The target was a MafI family immunity protein from Actinomycetes.

Target sequence: MDSRQLHAAVLSLLAESPVTRDEVRADVQELVAAGEVELAFDTMCSWIFDDQLEIEHDHHVRLVALGEALGDTTSAPRLSELVRNHV

Starting antibody Fv, with the heavy chain (HC) and light chain (LC) each numbered sequentially: VH: QVQLVESGPGRVKPSQTLSLTCTVSGDSVSRRKLAWNWIRQPAGKELEWIGRIYSTGFAFYNPSLKSRVTISVDRSKNEFSLTLNSVTAADTAVYFCGRSKLTKYLDYWGQGTLVTVSS VL: AIQMTQSPSTLSASVGDRVTITCRASQDIDYLLAWYQQKPGKAPKLLIYDASTLQSGVPTRFSGSGSGTEFTLTISSLQPDDFASYYCQQYLSRYTFGRGTKVEIK

Predicted complex (target, then binder):
Amino acid sequence: MDSRQLHAAVLSLLAESPVTRDEVRADVQELVAAGEVELAFDTMCSWIFDDQLEIEHDHHVRLVALGEALGDTTSAPRLSELVRNHV
Amino acid sequence: QVQLVESGPGRVKPSQTLSLTCTVSGDSVSRRKLAWNWIRQPAGKELEWIGRIYSTGFAFYNPSLKSRVTISVDRSKNEFSLTLNSVTAADTAVYFCGRSKLTKYLDYWGQGTLVTVSS
Amino acid sequence: AIQMTQSPSTLSASVGDRVTITCRASQDIDYLLAWYQQKPGKAPKLLIYDASTLQSGVPTRFSGSGSGTEFTLTISSLQPDDFASYYCQQYLSRYTFGRGTKVEIK
Repeated sequence: MDSRQLHAAVLSLLAESPVTRDEVRADVQELVAAGEVELAFDTMCSWIFDDQLEIEHDHHVRLVALGEALGDTTSAPRLSELVRNHV
Repeated sequence: QVQLVESGPGRVKPSQTLSLTCTVSGDSVSRRKLAWNWIRQPAGKELEWIGRIYSTGFAFYNPSLKSRVTISVDRSKNEFSLTLNSVTAADTAVYFCGRSKLTKYLDYWGQGTLVTVSS
Repeated sequence: AIQMTQSPSTLSASVGDRVTITCRASQDIDYLLAWYQQKPGKAPKLLIYDASTLQSGVPTRFSGSGSGTEFTLTISSLQPDDFASYYCQQYLSRYTFGRGTKVEIK
């Protein structure tokens, strides 16, 4: 994926995410605007985990795939316990 | 064991530039998912967050100081630095460096260094 | 900016006393509050994060409670090692700190 595609992917996942804190959303958006896509992804995933926010299965699959494209194989996979209807 | 140590001159003349370095041991300034912060405390006043820097070199600043402050990272020396321009007596404070988990709480601090702004 | 109001500014207490320090946020910060201890000439030390979670290695006589805008640090039985300054800090948006509470020997 090129840089524009990575930017768009992070913003799309943020918009569809359960992250509701305006301060956090603004931080992620600012990082993307600064070209810090990896940091934006890390920040978004860290808040999903720490706030224990439920995510849809398809959303989780997309987070894992984007993490792999950004070279992060830990942030999104650890969110598996937060997938809606996880056992 | 993670340690952070501030260093720099103890005295700076008004209108000049304050420069400090934080040396990190037991950890790396290059670690993704960590951030490196500067905090200060003037005598008898509140702790004031100055800003933070990430391993990528991207920095966030306190809006009240943003026009005068620069934070930088030197990965080869495992250090990060503070530059504060055009200092006045109001910038006299103990300056601390600190490690955070991205934007969250500070789990390690330096013991601080006093910087006095005087003629 | 989110203002943190900490009280009292100074507290005199004896070994064995129950000590309570309060911190108020100017807006709802949920649970995003940390408590630090600092002794003269020493680095500040994280005691509690997320309002009530004890940092590893911190004695269980320390506890934190609260959410939203009102937070409390409690030392259940004050020990000689606990005479220090204590600071709260919010991390919802940037960082802002309380002015500190100095706990002194009575």

All structures and outcomes below were computed rather than measured, and real binding may differ.

## Trial 1

LC L92N replaced a CDR-L3 leucine that rested against target Glu23. Predicted affinity was lower. Asn92 only grazed target Arg21 and Glu23, suggesting that the polar amide gave up useful nonpolar contact.

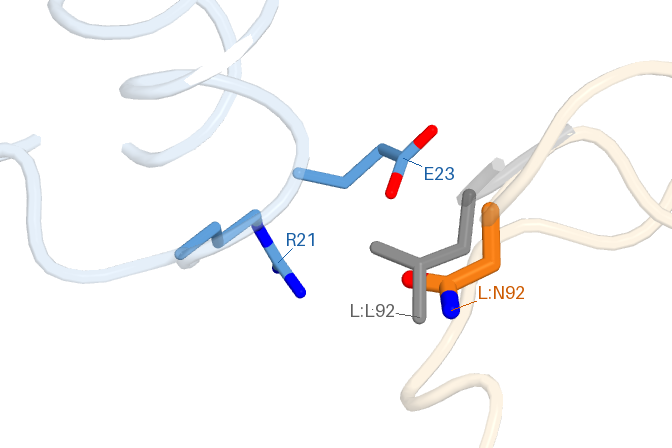
LC L92N near target Arg21 and Glu23, with the old side chain gray, the new one orange and target residues blue. Here and below, any dashes link polar atoms that lie close in one sampled model; only those that persist from model to model count as bonds in the text.

## Trial 2

HC T103F/LC S93I changed a CDR-H3 threonine that brushed target Asp27 and Trp47, and a CDR-L3 serine that lay against target Glu23. The pair came out far behind in the prediction. No reliable pose emerged; either larger hydrophobic side chain may have fitted poorly beside these acids.

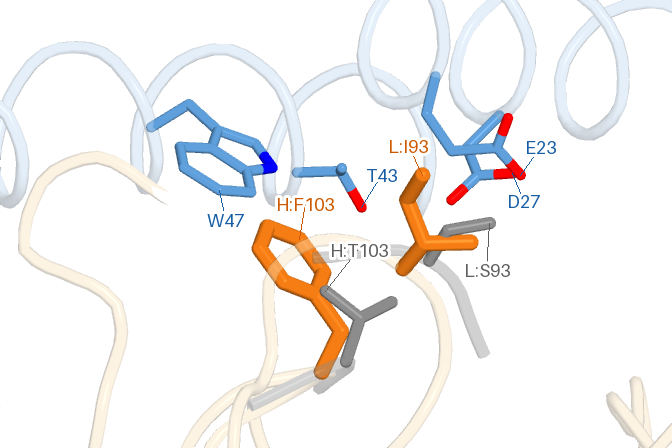
HC T103F/LC S93I with target Glu23, Asp27, Thr43 and Trp47.

## Trial 3

HC L102I/LC L92R altered two leucines, which touched target Asp42 and Glu23, respectively. The variant was a much poorer predicted binder. It could not be placed with confidence, leaving the effects of isoleucine's branching and arginine's charge unresolved.

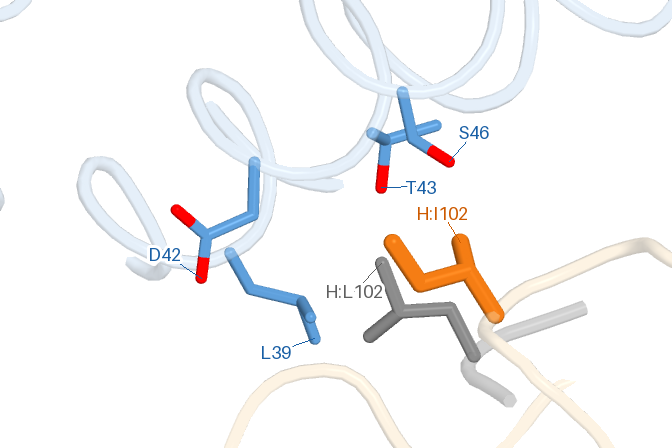
HC L102I with target Leu39, Asp42, Thr43 and Ser46.

## Trial 4

HC Y54N/F58Y changed two CDR-H2 aromatics: Tyr54 lay on target Leu39, and Phe58 on target Leu31, Ala34 and Glu36. This was predicted to be very harmful. The pose became uncertain, perhaps because losing a ring or adding a hydroxyl disturbed this largely hydrophobic patch.

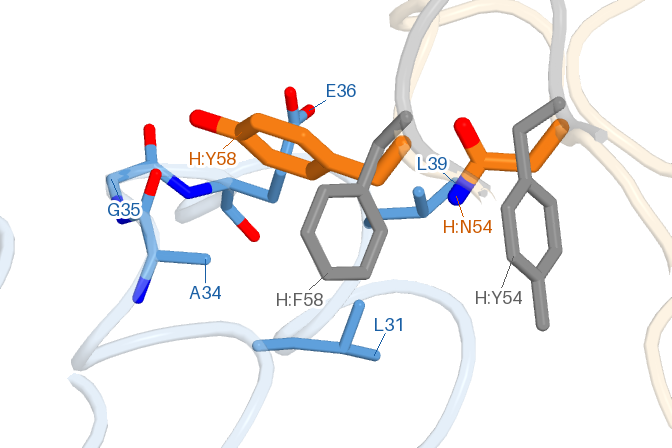
HC Y54N/F58Y laid onto the earlier pose, with target Leu31, Ala34, Glu36 and Leu39.

## Trial 5

HC K101R replaced a CDR-H3 lysine that scarcely reached target Asp50. It outperformed the baseline in silico and was carried forward. Arg101 formed a salt bridge with Asp50 and a hydrogen bond to target Ser46. Its longer reach and extra donors probably outweighed the nearby positive charge of target Arg78 and the loss of HC Lys104's packing on Asp50.

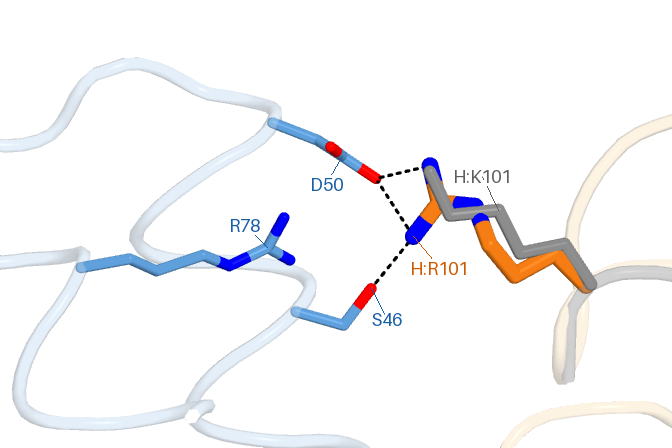
HC K101R with target Ser46, Asp50 and Arg78.

## Trial 6

LC Y95H changed a CDR-L3 tyrosine with no persistent target contact. The substitution was predicted to be harmless but was not kept. His95 also stayed clear of the target, which probably explained the tolerance.

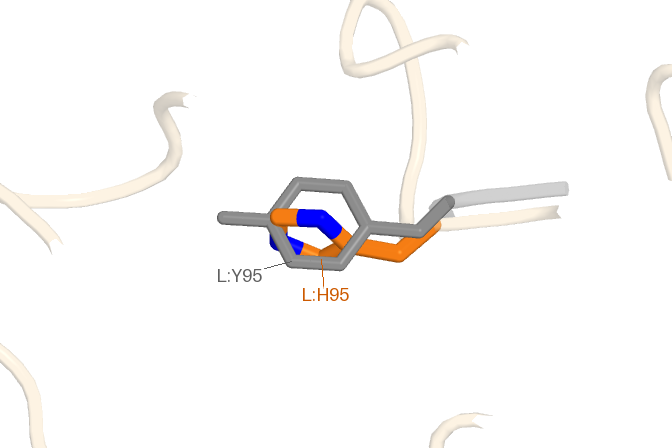
LC Y95H, with no target residue close enough to draw.

## Trial 7

HC S55D put an acid in place of a CDR-H2 serine that did not steadily touch the target. The variant came out behind in the prediction. Asp55 made no lasting contact either, so any effect was probably indirect. LC Tyr31 gained a hydrogen bond to the backbone of target Asp51, but HC Arg32 lost its packing on target Asp42 and its hydrogen bond to the backbone of target Leu70.

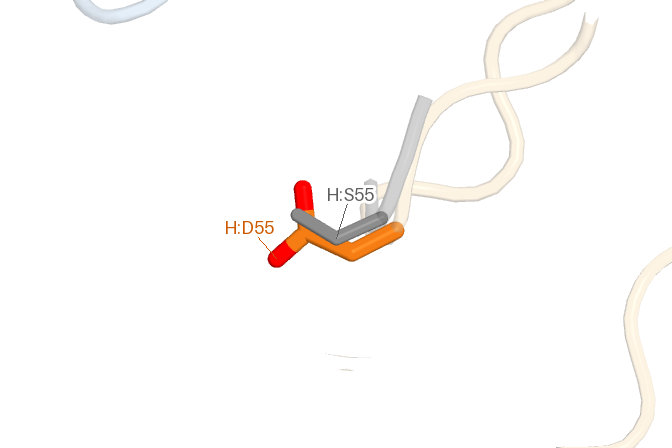
HC S55D, with no target residue within drawing range.

## Trial 8

LC R94M replaced a CDR-L3 arginine that formed a salt bridge with target Glu30. Predicted affinity was essentially unchanged, and the baseline stood. Met94 made no stable target contact, suggesting that this bridge contributed little.

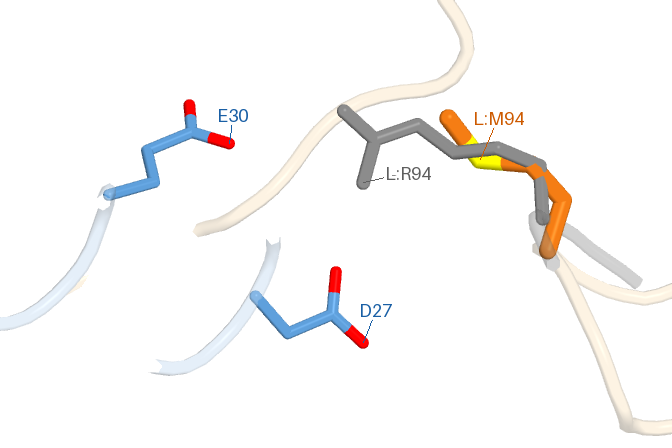
LC R94M with target Asp27 and Glu30.

## Trial 9

HC S55D/T103D combined acids at the noncontacting Ser55 and at Thr103, which lightly touched target Asp27 and Trp47. The variant was a far better predicted binder and became the baseline. Asp103 packed against Trp47 and hydrogen-bonded to it, despite lying near the like-charged Asp27. HC Phe60 gained packing on Asp27, and LC Arg94 now bridged to that residue. Asp55 still lacked contacts and had been unfavorable alone, so T103D probably drove the gain, although it was never tested singly.

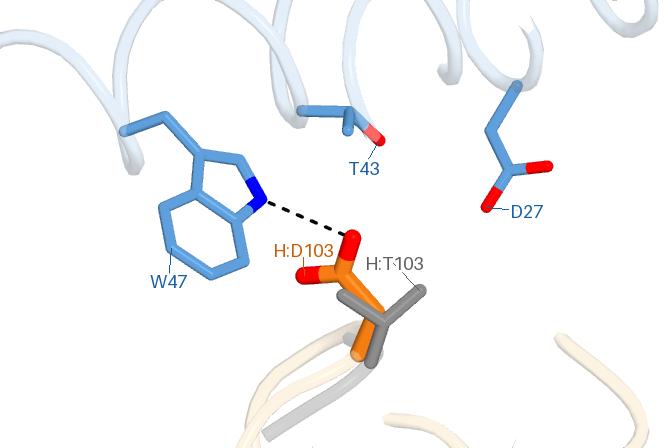
HC T103D with target Asp27, Thr43 and Trp47.

## Trial 10

LC D30L/R94K changed the salt-bridge partners of target Arg21 and Asp27, respectively; Asp30, in CDR-L1, also packed against Arg21. The pair badly underperformed in silico. Lys94 kept its bridge, whereas Leu30 lay against target Asp51, and LC Leu32 also lost Arg21. Releasing Arg21 was a plausible cause, but neither substitution was isolated.

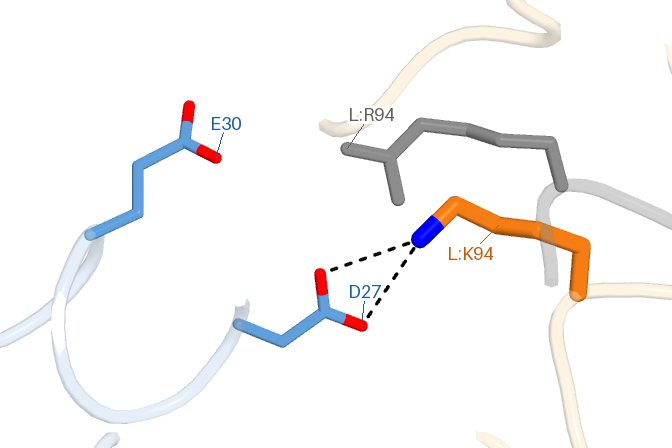
LC R94K with target Asp27 and Glu30.

## Trial 11

LC D30E/Y31Q lengthened the acid paired with target Arg21 and replaced a tyrosine that packed on target Asp51 and hydrogen-bonded to it and to the Asp50 backbone. Predicted affinity was much lower. Glu30 kept the salt bridge but not the packing, and Gln31 retained only the Asp51 hydrogen bond. Polar pairing without a close fit appeared insufficient.

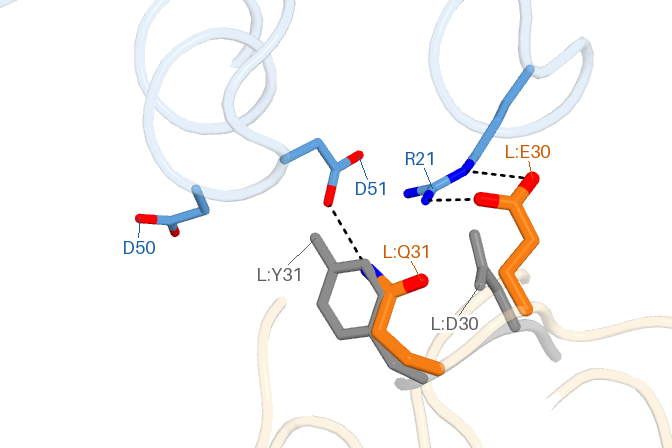
LC D30E/Y31Q with target Arg21, Asp50 and Asp51.

## Trial 12

HC Y54F/LC L32W removed the hydroxyl from the ring on target Leu39 and enlarged a CDR-L1 leucine touching target Arg21 and Trp47. The prediction put this pair far behind. Phe54 still touched Leu39, while Trp32 left Arg21 and covered Trp47, Asp50 and Asp51. The indole may have crowded LC Tyr31, which lost its Asp50 hydrogen bond and Asp51 packing, though Y54F could also have contributed.

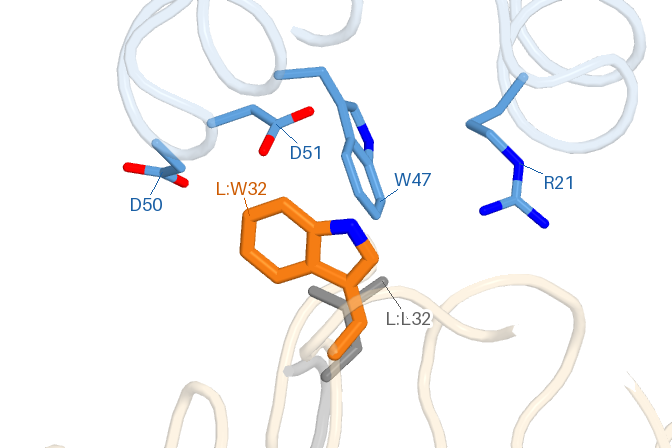
LC L32W with target Arg21, Trp47, Asp50 and Asp51.

## Trial 13

LC R94N replaced the arginine now paired with target Asp27. It was predicted to be harmful. Asn94 made no lasting contact, and HC Arg32 lost packing on target Asp42 and Asp72. Since methionine had been tolerated earlier, the positive charge may have mattered only once HC Asp103 sat near Asp27.

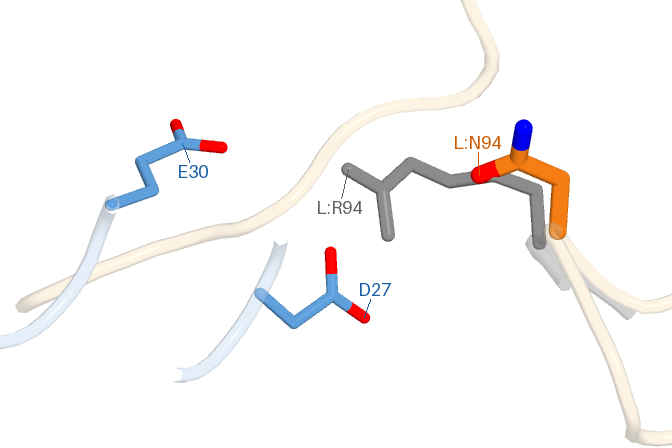
LC R94N with target Asp27 and Glu30.

## Trial 14

HC K104L/LC L92H replaced a CDR-H3 lysine that lay on target Trp47 and bridged to Asp50, along with the leucine against target Glu23. The result was a much poorer predicted binder. Leu104 touched Trp47 and Asp50 but could form no salt bridge, and His92 packed on and hydrogen-bonded to target Arg21. Those new contacts apparently did not offset the lost bridge, a looser HC Arg32, or LC Asp30 approaching the like-charged target Asp51.

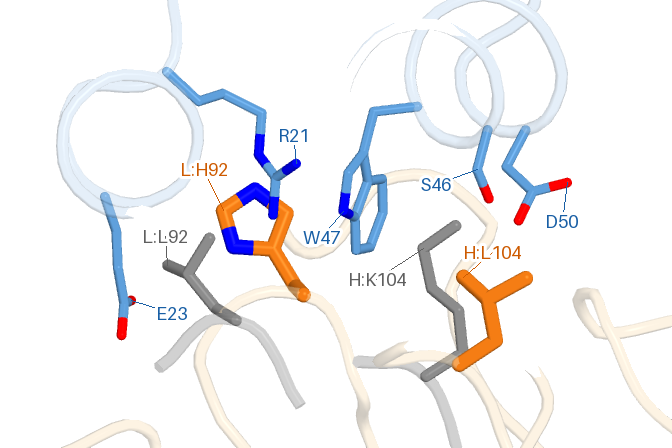
HC K104L/LC L92H with target Arg21, Glu23, Trp47 and Asp50.

## Trial 15

LC S93K put a positive charge in place of the serine against target Glu23. It performed about as well as the baseline in silico and was not adopted. Lys93 touched Glu23 without forming a salt bridge, so the charge seemed to add little; LC Leu32 lost contact with target Arg21.

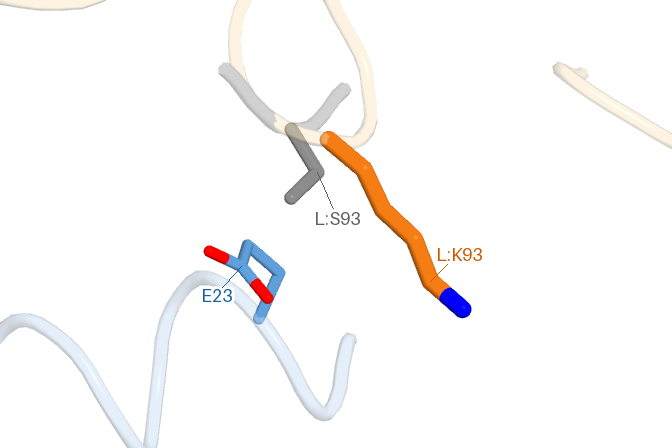
LC S93K with target Glu23.

## Trial 16

LC Y31H/L32M changed the tyrosine engaging target Asp50 and Asp51 and the leucine touching target Arg21 and Trp47. Predicted affinity was lower. His31 kept the Asp51 contacts but missed the Asp50 backbone, and Met32 held only Trp47. These losses, with fewer HC Arg32 contacts, may have outweighed new Arg21 contacts from LC Asp28 and Leu92.

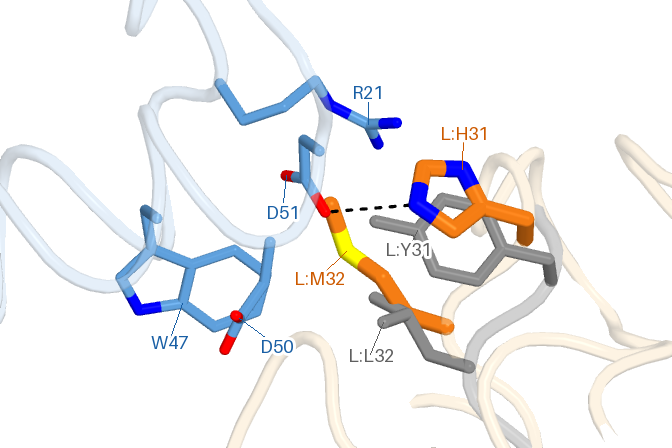
LC Y31H/L32M with target Arg21, Trp47, Asp50 and Asp51.

## Final design and target preferences

The best design came from trial 9 and carried HC S55D/K101R/T103D. It had a confidently modelled interface and was a far better predicted binder than the start.

Final sequence: VH: QVQLVESGPGRVKPSQTLSLTCTVSGDSVSRRKLAWNWIRQPAGKELEWIGRIYDTGFAFYNPSLKSRVTISVDRSKNEFSLTLNSVTAADTAVYFCGRSRLDKYLDYWGQGTLVTVSS VL: AIQMTQSPSTLSASVGDRVTITCRASQDIDYLLAWYQQKPGKAPKLLIYDASTLQSGVPTRFSGSGSGTEFTLTISSLQPDDFASYYCQQYLSRYTFGRGTKVEIK

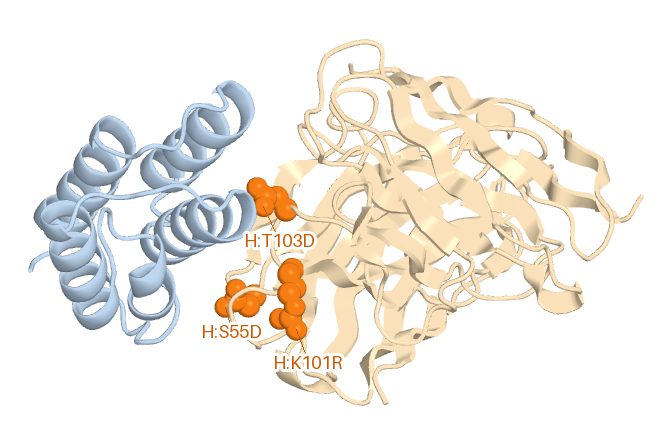
The final complex, with the target pale blue, the binder pale orange and the substituted side chains as orange spheres.

The predictions favored positive side chains facing this mostly acidic surface: HC Arg32 at target Asp42, HC Lys33 at Asp72, HC Lys104 at Asp50 and LC Arg94 at Asp27. Arginine was also preferred to lysine at HC 101, although its contacts were not prominent in the final model. Acids suited two particular sites, with HC Asp103 hydrogen-bonding to target Trp47 and LC Asp30 pairing with target Arg21.

The favored packing came from aromatic HC Tyr54, Phe58 and Phe60 over target Leu39 and Leu31, tyrosine at LC 31 against Asp50 and Asp51, and leucines at HC 102, LC 32 and LC 92. Much of this evidence came from paired substitutions, leaving individual requirements uncertain. LC 95 accepted histidine and LC 93 lysine, without predicted gain.

The predictions argued against removing the salt bridges at LC 30, LC 94 and HC 104, adding hydrophobic bulk at HC 103 or LC 32, and placing an acid at HC 55 on its own. They also disfavored loosening HC Arg32 from target Asp42, which recurred among poorer predicted binders even when the substitution lay on the other chain.